# Reshaping a nanobody against a helical patch of an aminotransferase

Let's begin with the surface that the binder covered. It was a patch of helices where small alanines and glycines lay beside leucines, with glutamines and charged side chains around them. It belonged to an aminotransferase class I/classII large domain-containing protein from unclassified Betaproteobacteria, and our sequence may be just one domain of that protein.

Here is the target: MNPAVADLLNRVRQPFNVNSIALCAAVAALDDMEFVARSYAENLQGLRQIEQGAKQLGLDWIASHGNFITIRVGRAMEVYKRLLRRGVIVRPVGGGYELPEHLRVTVGTEAENGKFLAALGASLKE

And here is the starting binder, a nanobody of 123 residues: QVQLQESGGGLVQAGGSLRLSCAASERIDDEASFGWFRQAPGREREFLAQILWVAPLTYYAESVKDRTTISRDNAKNTVYLEMNNLNADDTGIYFCAAADFFSLGNEENYKYWGQGTQVTVSS

Co-folded model of the target and the binder:
């Protein structure tokens, strides 16, 4: 349960104006909607950031509307290990057997995506 | 701490080109990115272009991408900005900046800034 919603429910146990309760609930709902909208926008920006980076690195990818991108990096398990040494965790597809040339990366913050792209660029040149 | 020094500014004729240089004082980390920004008189500083140091990964502002090139010379620890077809709106102070990752040009992510170099475009 959302802590803000739990706090509002606790306040119902006190003698106070029902209109005040309804107003607090409406504010909490608006805050939740704003959070979801901001999270969606940040995910779209992160998808674009990673896709543009992959394109410039000469890589193909599988388009996604979710919070991940699957990128064709070539020797995926080698690139995976290089990324891991650089502190970047990605996911081989099916343990590396289903798509042995692909890695799946979860979209993060701008900073996290930027670190992934920098580490990927370095890993490809090893 | 890395220090950034811009050069190449000055007076340029409208329709001409500029080529700015940004020299870094220390060896640059592979994951560092370099950006160019500019600030016209009375306006907010705006992003122009960014390049990842280790690989030719670039990002350009839409308003200038058709006439702007960012590049680097690893041996000289130097990043360059070339811009063609200049007009009066390109007058301003041009800044070099560095970030620890490949950003989309959000200036709050750039930790190190040069002093800036003035570019003035005459008609």
């Amino acid at each position: 349960m959302n802590p803000a919603v739990a706090d509002l429910l606790n306040r119902v146990r006190q003698p106070f104006n029902v209109n005040s309760i309804a107003l607090c609930a409406a504010v909490a709902a608006l805050d939740d909607m704003e959070f979801v909208a901001r999270s969606y926008a940040e995910n779209l920006q992160g998808l674009r950031q990673i896709e543009q980076g992959a394109k410039q690195l000469g890589l193909d990818w599988i388009a996604s509307h979710g919070n991940f991108i699957t990128i064709r990096v070539g020797r995926a398990m080698e690139v995976y290990k290089r990324l891991l040494r650089r502190g970047v965790i990605v996911r081989p597809v099916g343990g590396g057997y289903e798509l042995p040339e692909h890695l799946r990366v979860t979209v993060g913050t701008e900073a996290e995506n930027g670190k992934f792209l920098a580490a990927l660029g370095a890993s490809l040149k090893e | 701490q890395v220090q950034l020094q811009e050069s190449g500014g000055g007076l340029v004729q409208a329709g001409g080109s500029l080529r700015l240089s940004c020299a870094a004082s220390e060896r640059i980390d592979d994951e560092a990115s370099f950006g160019w920004f500019r600030q016209a008189p009375g306006r907010e500083r705006e992003f122009l272009a960014q390049i990842l140091w280790v690989a030719p990964l670039t990002y350009y502002a839409e308003s200038v991408k058709d006439r702007t090139t960012i590049s680097r010379d690893n041996a000289k620890n130097t990043v360059y900005l070339e811009m063609n077809n200049l007009n009066a709106d390109d007058t301003g102070i041009y800044f070099c900046a560095a970030a620890d990752f490949f950003s989309l040009g959000n200036e709050e992510n750039y930790k190190y800034w040069g002093q800036g170099t003035q570019v003035t475009v005459s008609s």

Every structure and binding outcome here is a computational prediction, not an experimental measurement. I'll number residues sequentially along each chain, without an antibody numbering scheme.

The nanobody's CDR2 loop lay against target Q52, G53, Q56, L117, A118 and A122, and its CDR1 also reached A118. CDR3 covered target Q49 and the stretch from E110 to L117. A script chose the changes, all in the binder, and each candidate was built on the current lead and compared with it.

## P56A/L57D

With P56A/L57D, the modelled complex seemed more loosely bound. In CDR2, P56 had only grazed target Q56, while the binder's L57 had rested against target G53, Q56 and L117. The candidate could not be placed reliably, so its contacts were unknown. Putting a charge where leucine had met partly nonpolar surface was a plausible cost, though the two changes could not be separated. The starting design remained the current lead.

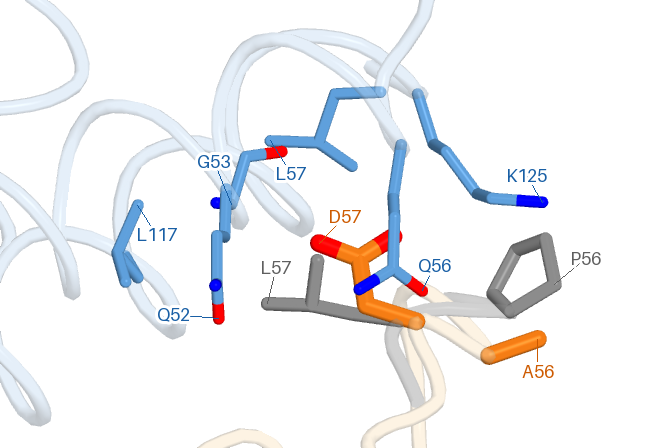
L57D and P56A, laid onto the earlier design's pose near target G53, Q56, L57 and L117, with old side chains gray, new ones orange and target residues blue. These views use one predicted model apiece and draw its polar contacts as dashes; the description keeps to bonds found in a majority of the models.

## T58I

T58I gave a binder predicted to be on par with the current lead. This CDR2 threonine had hydrogen-bonded to target Q56 through both backbone and side chain. Isoleucine kept only the backbone bond, while binder F102 and L104 gained packing on target Q49 and Q45, respectively. The hydroxyl therefore looked dispensable, but the change was not kept.

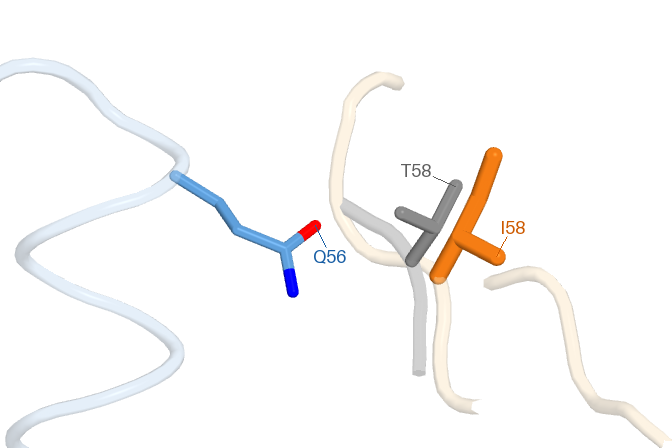
T58I beside target Q56.

## E31P

When E31P was introduced, binding was predicted to weaken. E31, in CDR1, had leaned on target A118, and the proline candidate had no dependable pose. Proline restricts the backbone and lacks glutamate's reach and charge, and any of these could have mattered. E31 stayed.

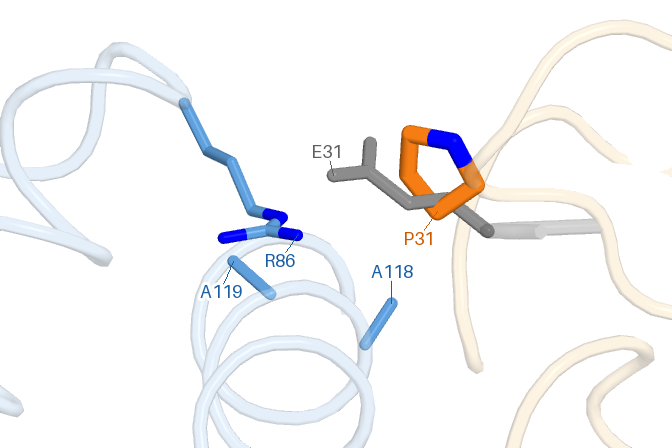
E31P near target R86, A118 and A119.

## T58R/N106D

With T58R/N106D, the complex looked less tightly bound in the model, and both changes were dropped. T58 had hydrogen-bonded to target Q56, and N106, in CDR3, to target E110. No trustworthy pose emerged. Aspartate might have repelled E110, or the long arginine might have fitted badly beside Q56.

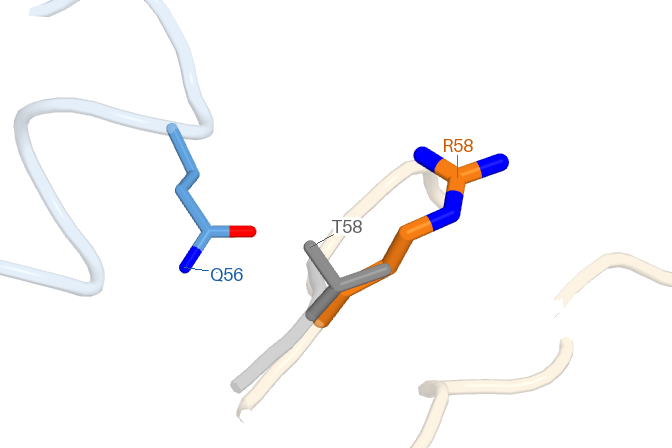
T58R next to target Q56.

## S103I

S103I made a likely poorer binder, by prediction, and was set aside. This CDR3 serine had also hydrogen-bonded to target E110. Isoleucine is bulkier and has no hydroxyl, so it may have crowded that polar spot, although the model gave no firm placement to confirm it.

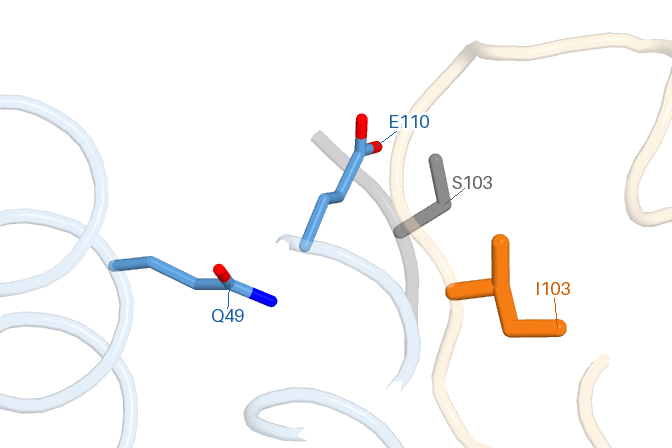
S103I with target Q49 and E110.

## L57F/Y59H

Introducing L57F/Y59H was expected to weaken binding. In CDR2, the binder's L57 had fitted against target G53, Q56 and L117, and Y59 against target Q52. The new arrangement was uncertain. A rigid phenyl ring may have been too large for leucine's place, but histidine could equally have been responsible. Neither was carried forward.

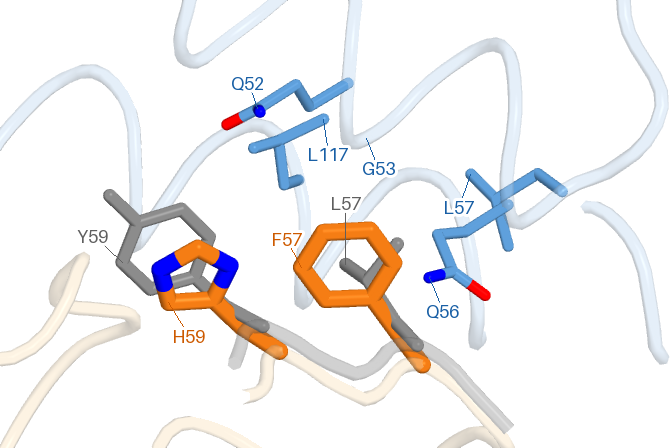
L57F and Y59H among target Q52, G53, Q56, L57 and L117.

## T58M

With T58M, the computed complex seemed looser, and threonine stayed. Without a reliable pose, I couldn't tell whether the backbone bond to target Q56 survived. Isoleucine had been tolerated without a hydroxyl, so shape was the likelier explanation: threonine and isoleucine branch close to the backbone, whereas methionine and arginine are long and flexible.

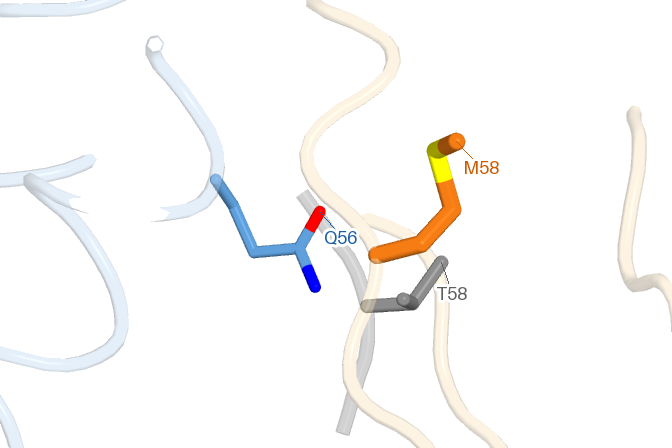
T58M alongside target Q56.

## N109Y

N109Y produced a binder predicted to be far better than the current lead. In CDR3, asparagine had hydrogen-bonded to target E110, whereas tyrosine packed against both E110 and A111. Elsewhere, binder E31 gained a salt bridge to target R86 and contact with A119, binder L104 reached target Q45, and binder S103 lost its hydrogen bond to E110.

A broad ring can cover an alanine and the carbon stem of a glutamate, and that coverage, with the adjustments around it, apparently outweighed the lost hydrogen bonds. This candidate became the current lead.

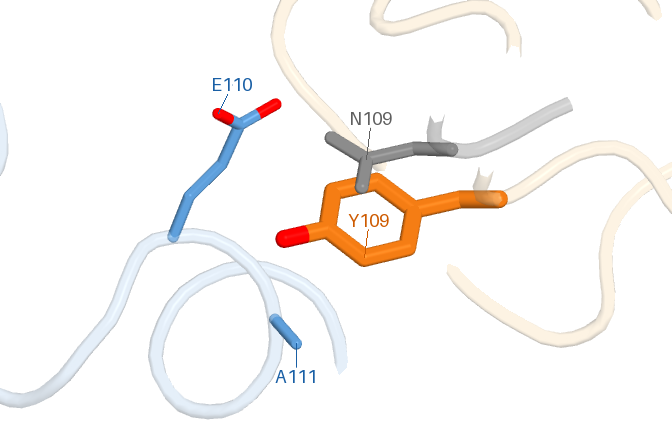
N109Y at target E110 and A111.

## F102L

When F102L went in, predicted binding weakened sharply. F102, in CDR3, had made a backbone-to-backbone hydrogen bond with target G114, and the leucine candidate found no convincing pose. Leucine has the same backbone groups, so I inferred that the phenyl ring helped seat the loop against that glycine. F102 was retained.

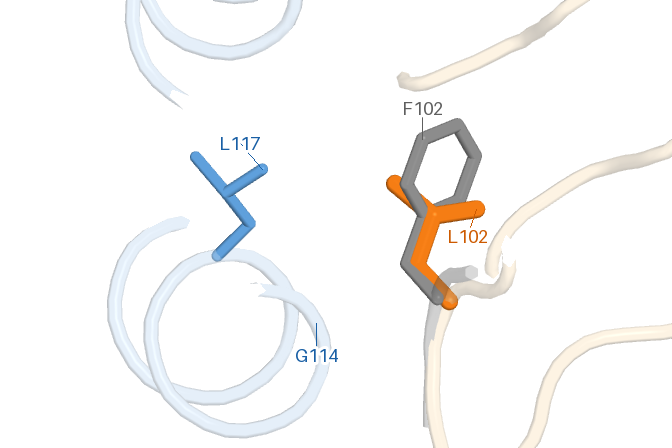
F102L near target G114 and L117.

## P56N

With P56N, the modelled complex seemed much more loosely bound, and the change was discarded. Proline had only brushed target Q56, and the candidate's placement was unresolved. So light a contact did not explain so large a loss. Asparagine may have altered the CDR2 turn.

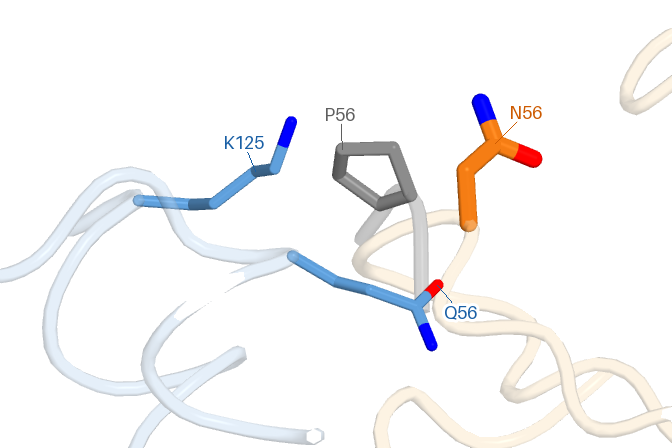
P56N with target Q56 and K125.

## A55S

A55S yielded a binder computed to be poorer than the current lead. This CDR2 alanine had lightly touched target L57 and G121, and serine packed more fully on G121. Binder P56 and L57 gained packing on target L57 and L117, respectively, while binder L104 lost target Q45. The contacts offered no clear explanation, though a hydroxyl may have been unwelcome on this nonpolar spot. Alanine stayed.

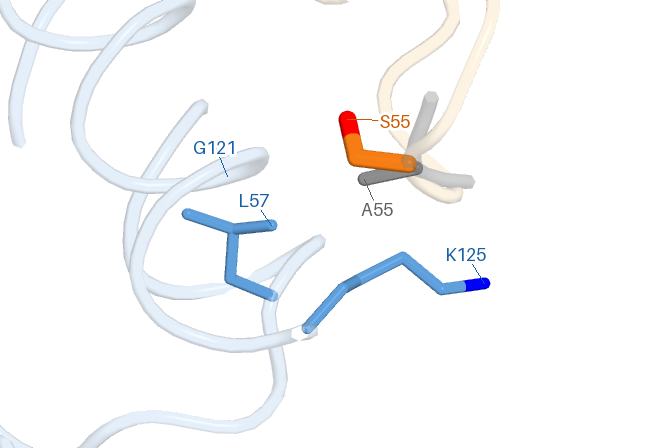
A55S near target L57, G121 and K125.

## V54S/L104Q

Introducing V54S/L104Q was predicted to improve binding. In CDR2, valine had contacted target G121, A122 and K125, and serine kept only K125. In CDR3, glutamine retained leucine's packing on target Q49 and its backbone hydrogen bond to E110, but gave up packing on Q45 and E110. Meanwhile, binder D30 formed a salt bridge with target K125, and binder E31 and L57 gained packing on target R86 and L117, respectively.

Polar side chains may have suited these lysine and glutamine surroundings, though neither change could take the credit alone. Both entered the current lead.

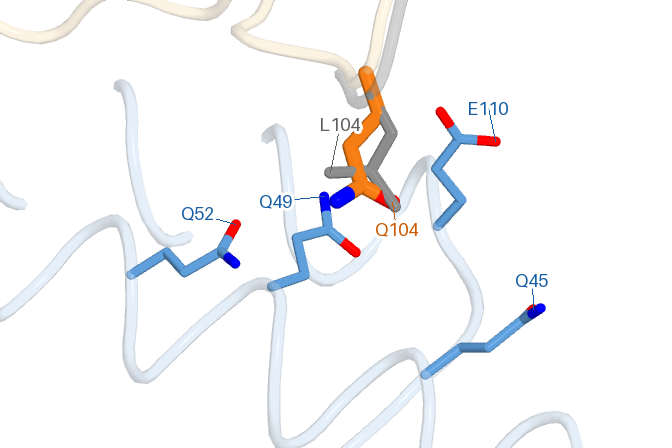
L104Q among target Q45, Q49, Q52 and E110.

## F101L

With F101L, the complex seemed more tightly bound in the model. At this CDR3 position, leucine covered the same target residues as phenylalanine had: A111, G114 and K115. Next door, binder D100 gained a salt bridge to K115. The smaller side chain probably let the loop settle better against the helix. F101L joined the current lead.

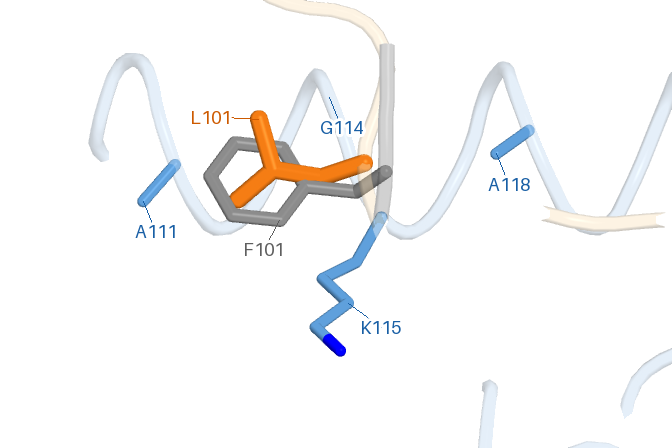
F101L facing target A111, G114, K115 and A118.

## L101Y

L101Y gave a binder predicted to be far poorer. Tyrosine still lay on target A111, G114 and K115, but the D100 salt bridge to K115 disappeared. Binder S54 also lost its packing on target A122, and binder F102 on target L117. With leucine ahead of both aromatics, I read this as a site with limited room, where a ring disturbed the wider fit. Leucine stayed.

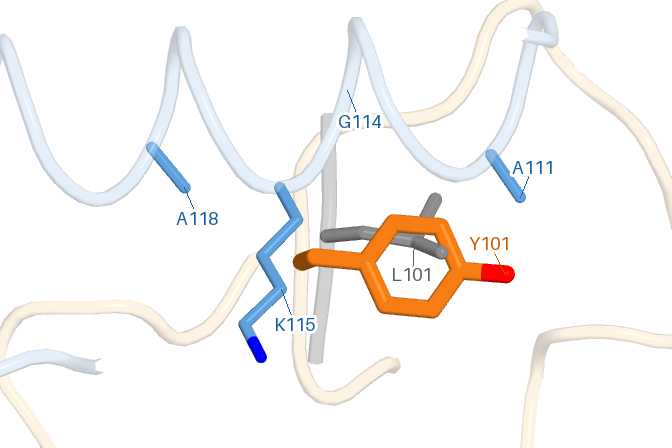
L101Y facing target A111, G114, K115 and A118.

## S54K/F102Y

When S54K/F102Y was introduced, binding was expected to weaken greatly. Serine, in the current lead, had packed on target A122 and K125, while lysine only skimmed G121 and K125. Tyrosine kept phenylalanine's backbone bond to target G114 and packing on L117, and added packing on G114. Binder D30 lost its salt bridge to target K125, and binder E31 lost contact with target A119.

Repulsion between the new lysine and K125 was a reasonable suspect, but tyrosine's added hydroxyl could not be cleared. Both changes were dropped.

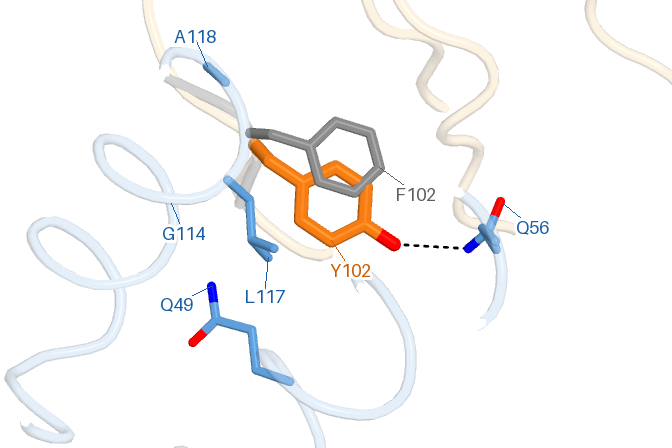
F102Y among target Q49, Q56, G114, L117 and A118.

## D100E

With D100E, the modelled complex seemed just as tightly bound. The CDR3 aspartate had formed a salt bridge with target K115, while the longer glutamate made no lasting contact with the target. That suggested the bridge contributed little, and was probably not the main reason F101L had helped. The current lead kept D100.

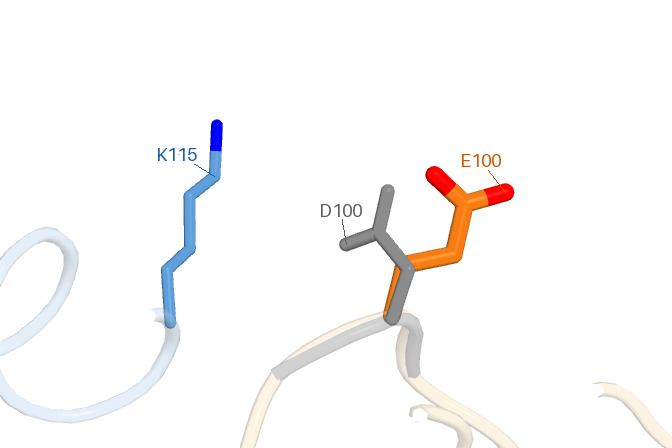
D100E beside target K115.

## P56S/Y59M

P56S/Y59M made a binder likely to match the current lead, by prediction. Proline had grazed target Q56 and L57, and serine grazed only Q56. Methionine lost tyrosine's faint touch on target Q52. Binder D30 and S54 also let go of target K125, and binder A55 of target G121, at no evident cost. Proline was thus replaceable in this setting, leaving the P56N result unexplained. Neither change was adopted.

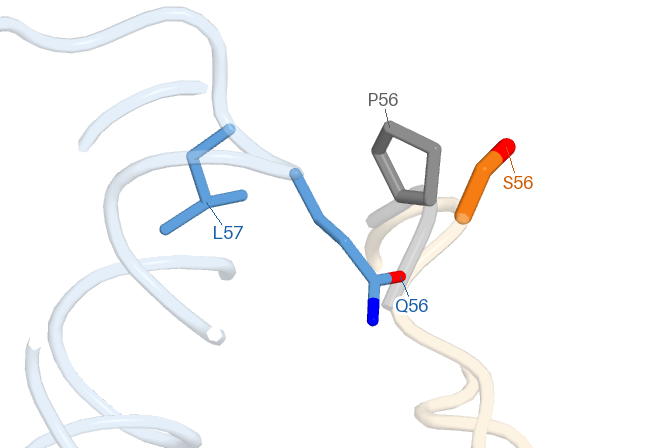
P56S near target Q56 and L57.

## The resulting design

The best design carried V54S/F101L/L104Q/N109Y. It was predicted to bind far better than the start, with a confidently modelled interface.

Here is its sequence: QVQLQESGGGLVQAGGSLRLSCAASERIDDEASFGWFRQAPGREREFLAQILWSAPLTYYAESVKDRTTISRDNAKNTVYLEMNNLNADDTGIYFCAAADLFSQGNEEYYKYWGQGTQVTVSS

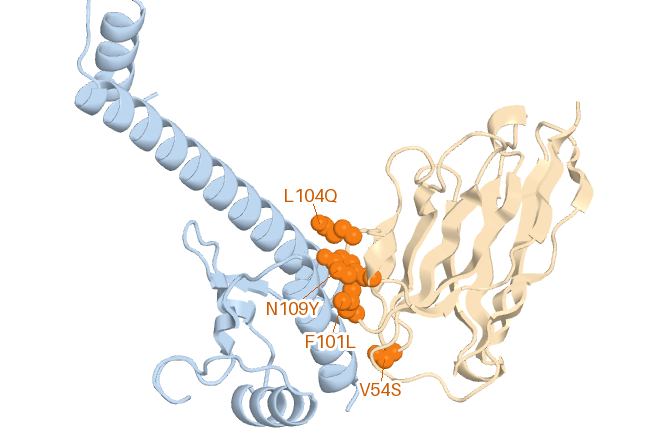
The whole final complex, with the target pale blue, the binder pale orange and the side chains that differ from the start as orange spheres.

## What this target wanted from a binder

Above all, the predictions favored a well-fitted CDR3 along the target helix from E110 to L117. That meant tyrosine at binder position 109 over target E110 and A111, leucine at 101 over A111, G114 and K115, and phenylalanine at 102 against L117, with its backbone bonded to G114. Small S103 beside target E110 was also preferred to isoleucine.

In CDR2, they favored alanine at 55 against target G121 and a compact, branched residue at 58 beside target Q56. The binder's L57 stayed against target G53 and L117, though it was only ever changed in pairs. Polar S54 and Q104 were favored together. In CDR1, acidic D30 and E31 faced target R86 and K125, although the salt bridges from binder D30 to K125 and from D100 to K115 appeared expendable.

The predictions argued against aromatic rings at binder position 101, leucine at 102, proline at 31, serine at 55, asparagine at 56 and methionine at 58. More tentatively, since these came in paired changes, they discouraged charge at 57 and like charges facing target E110 or K125.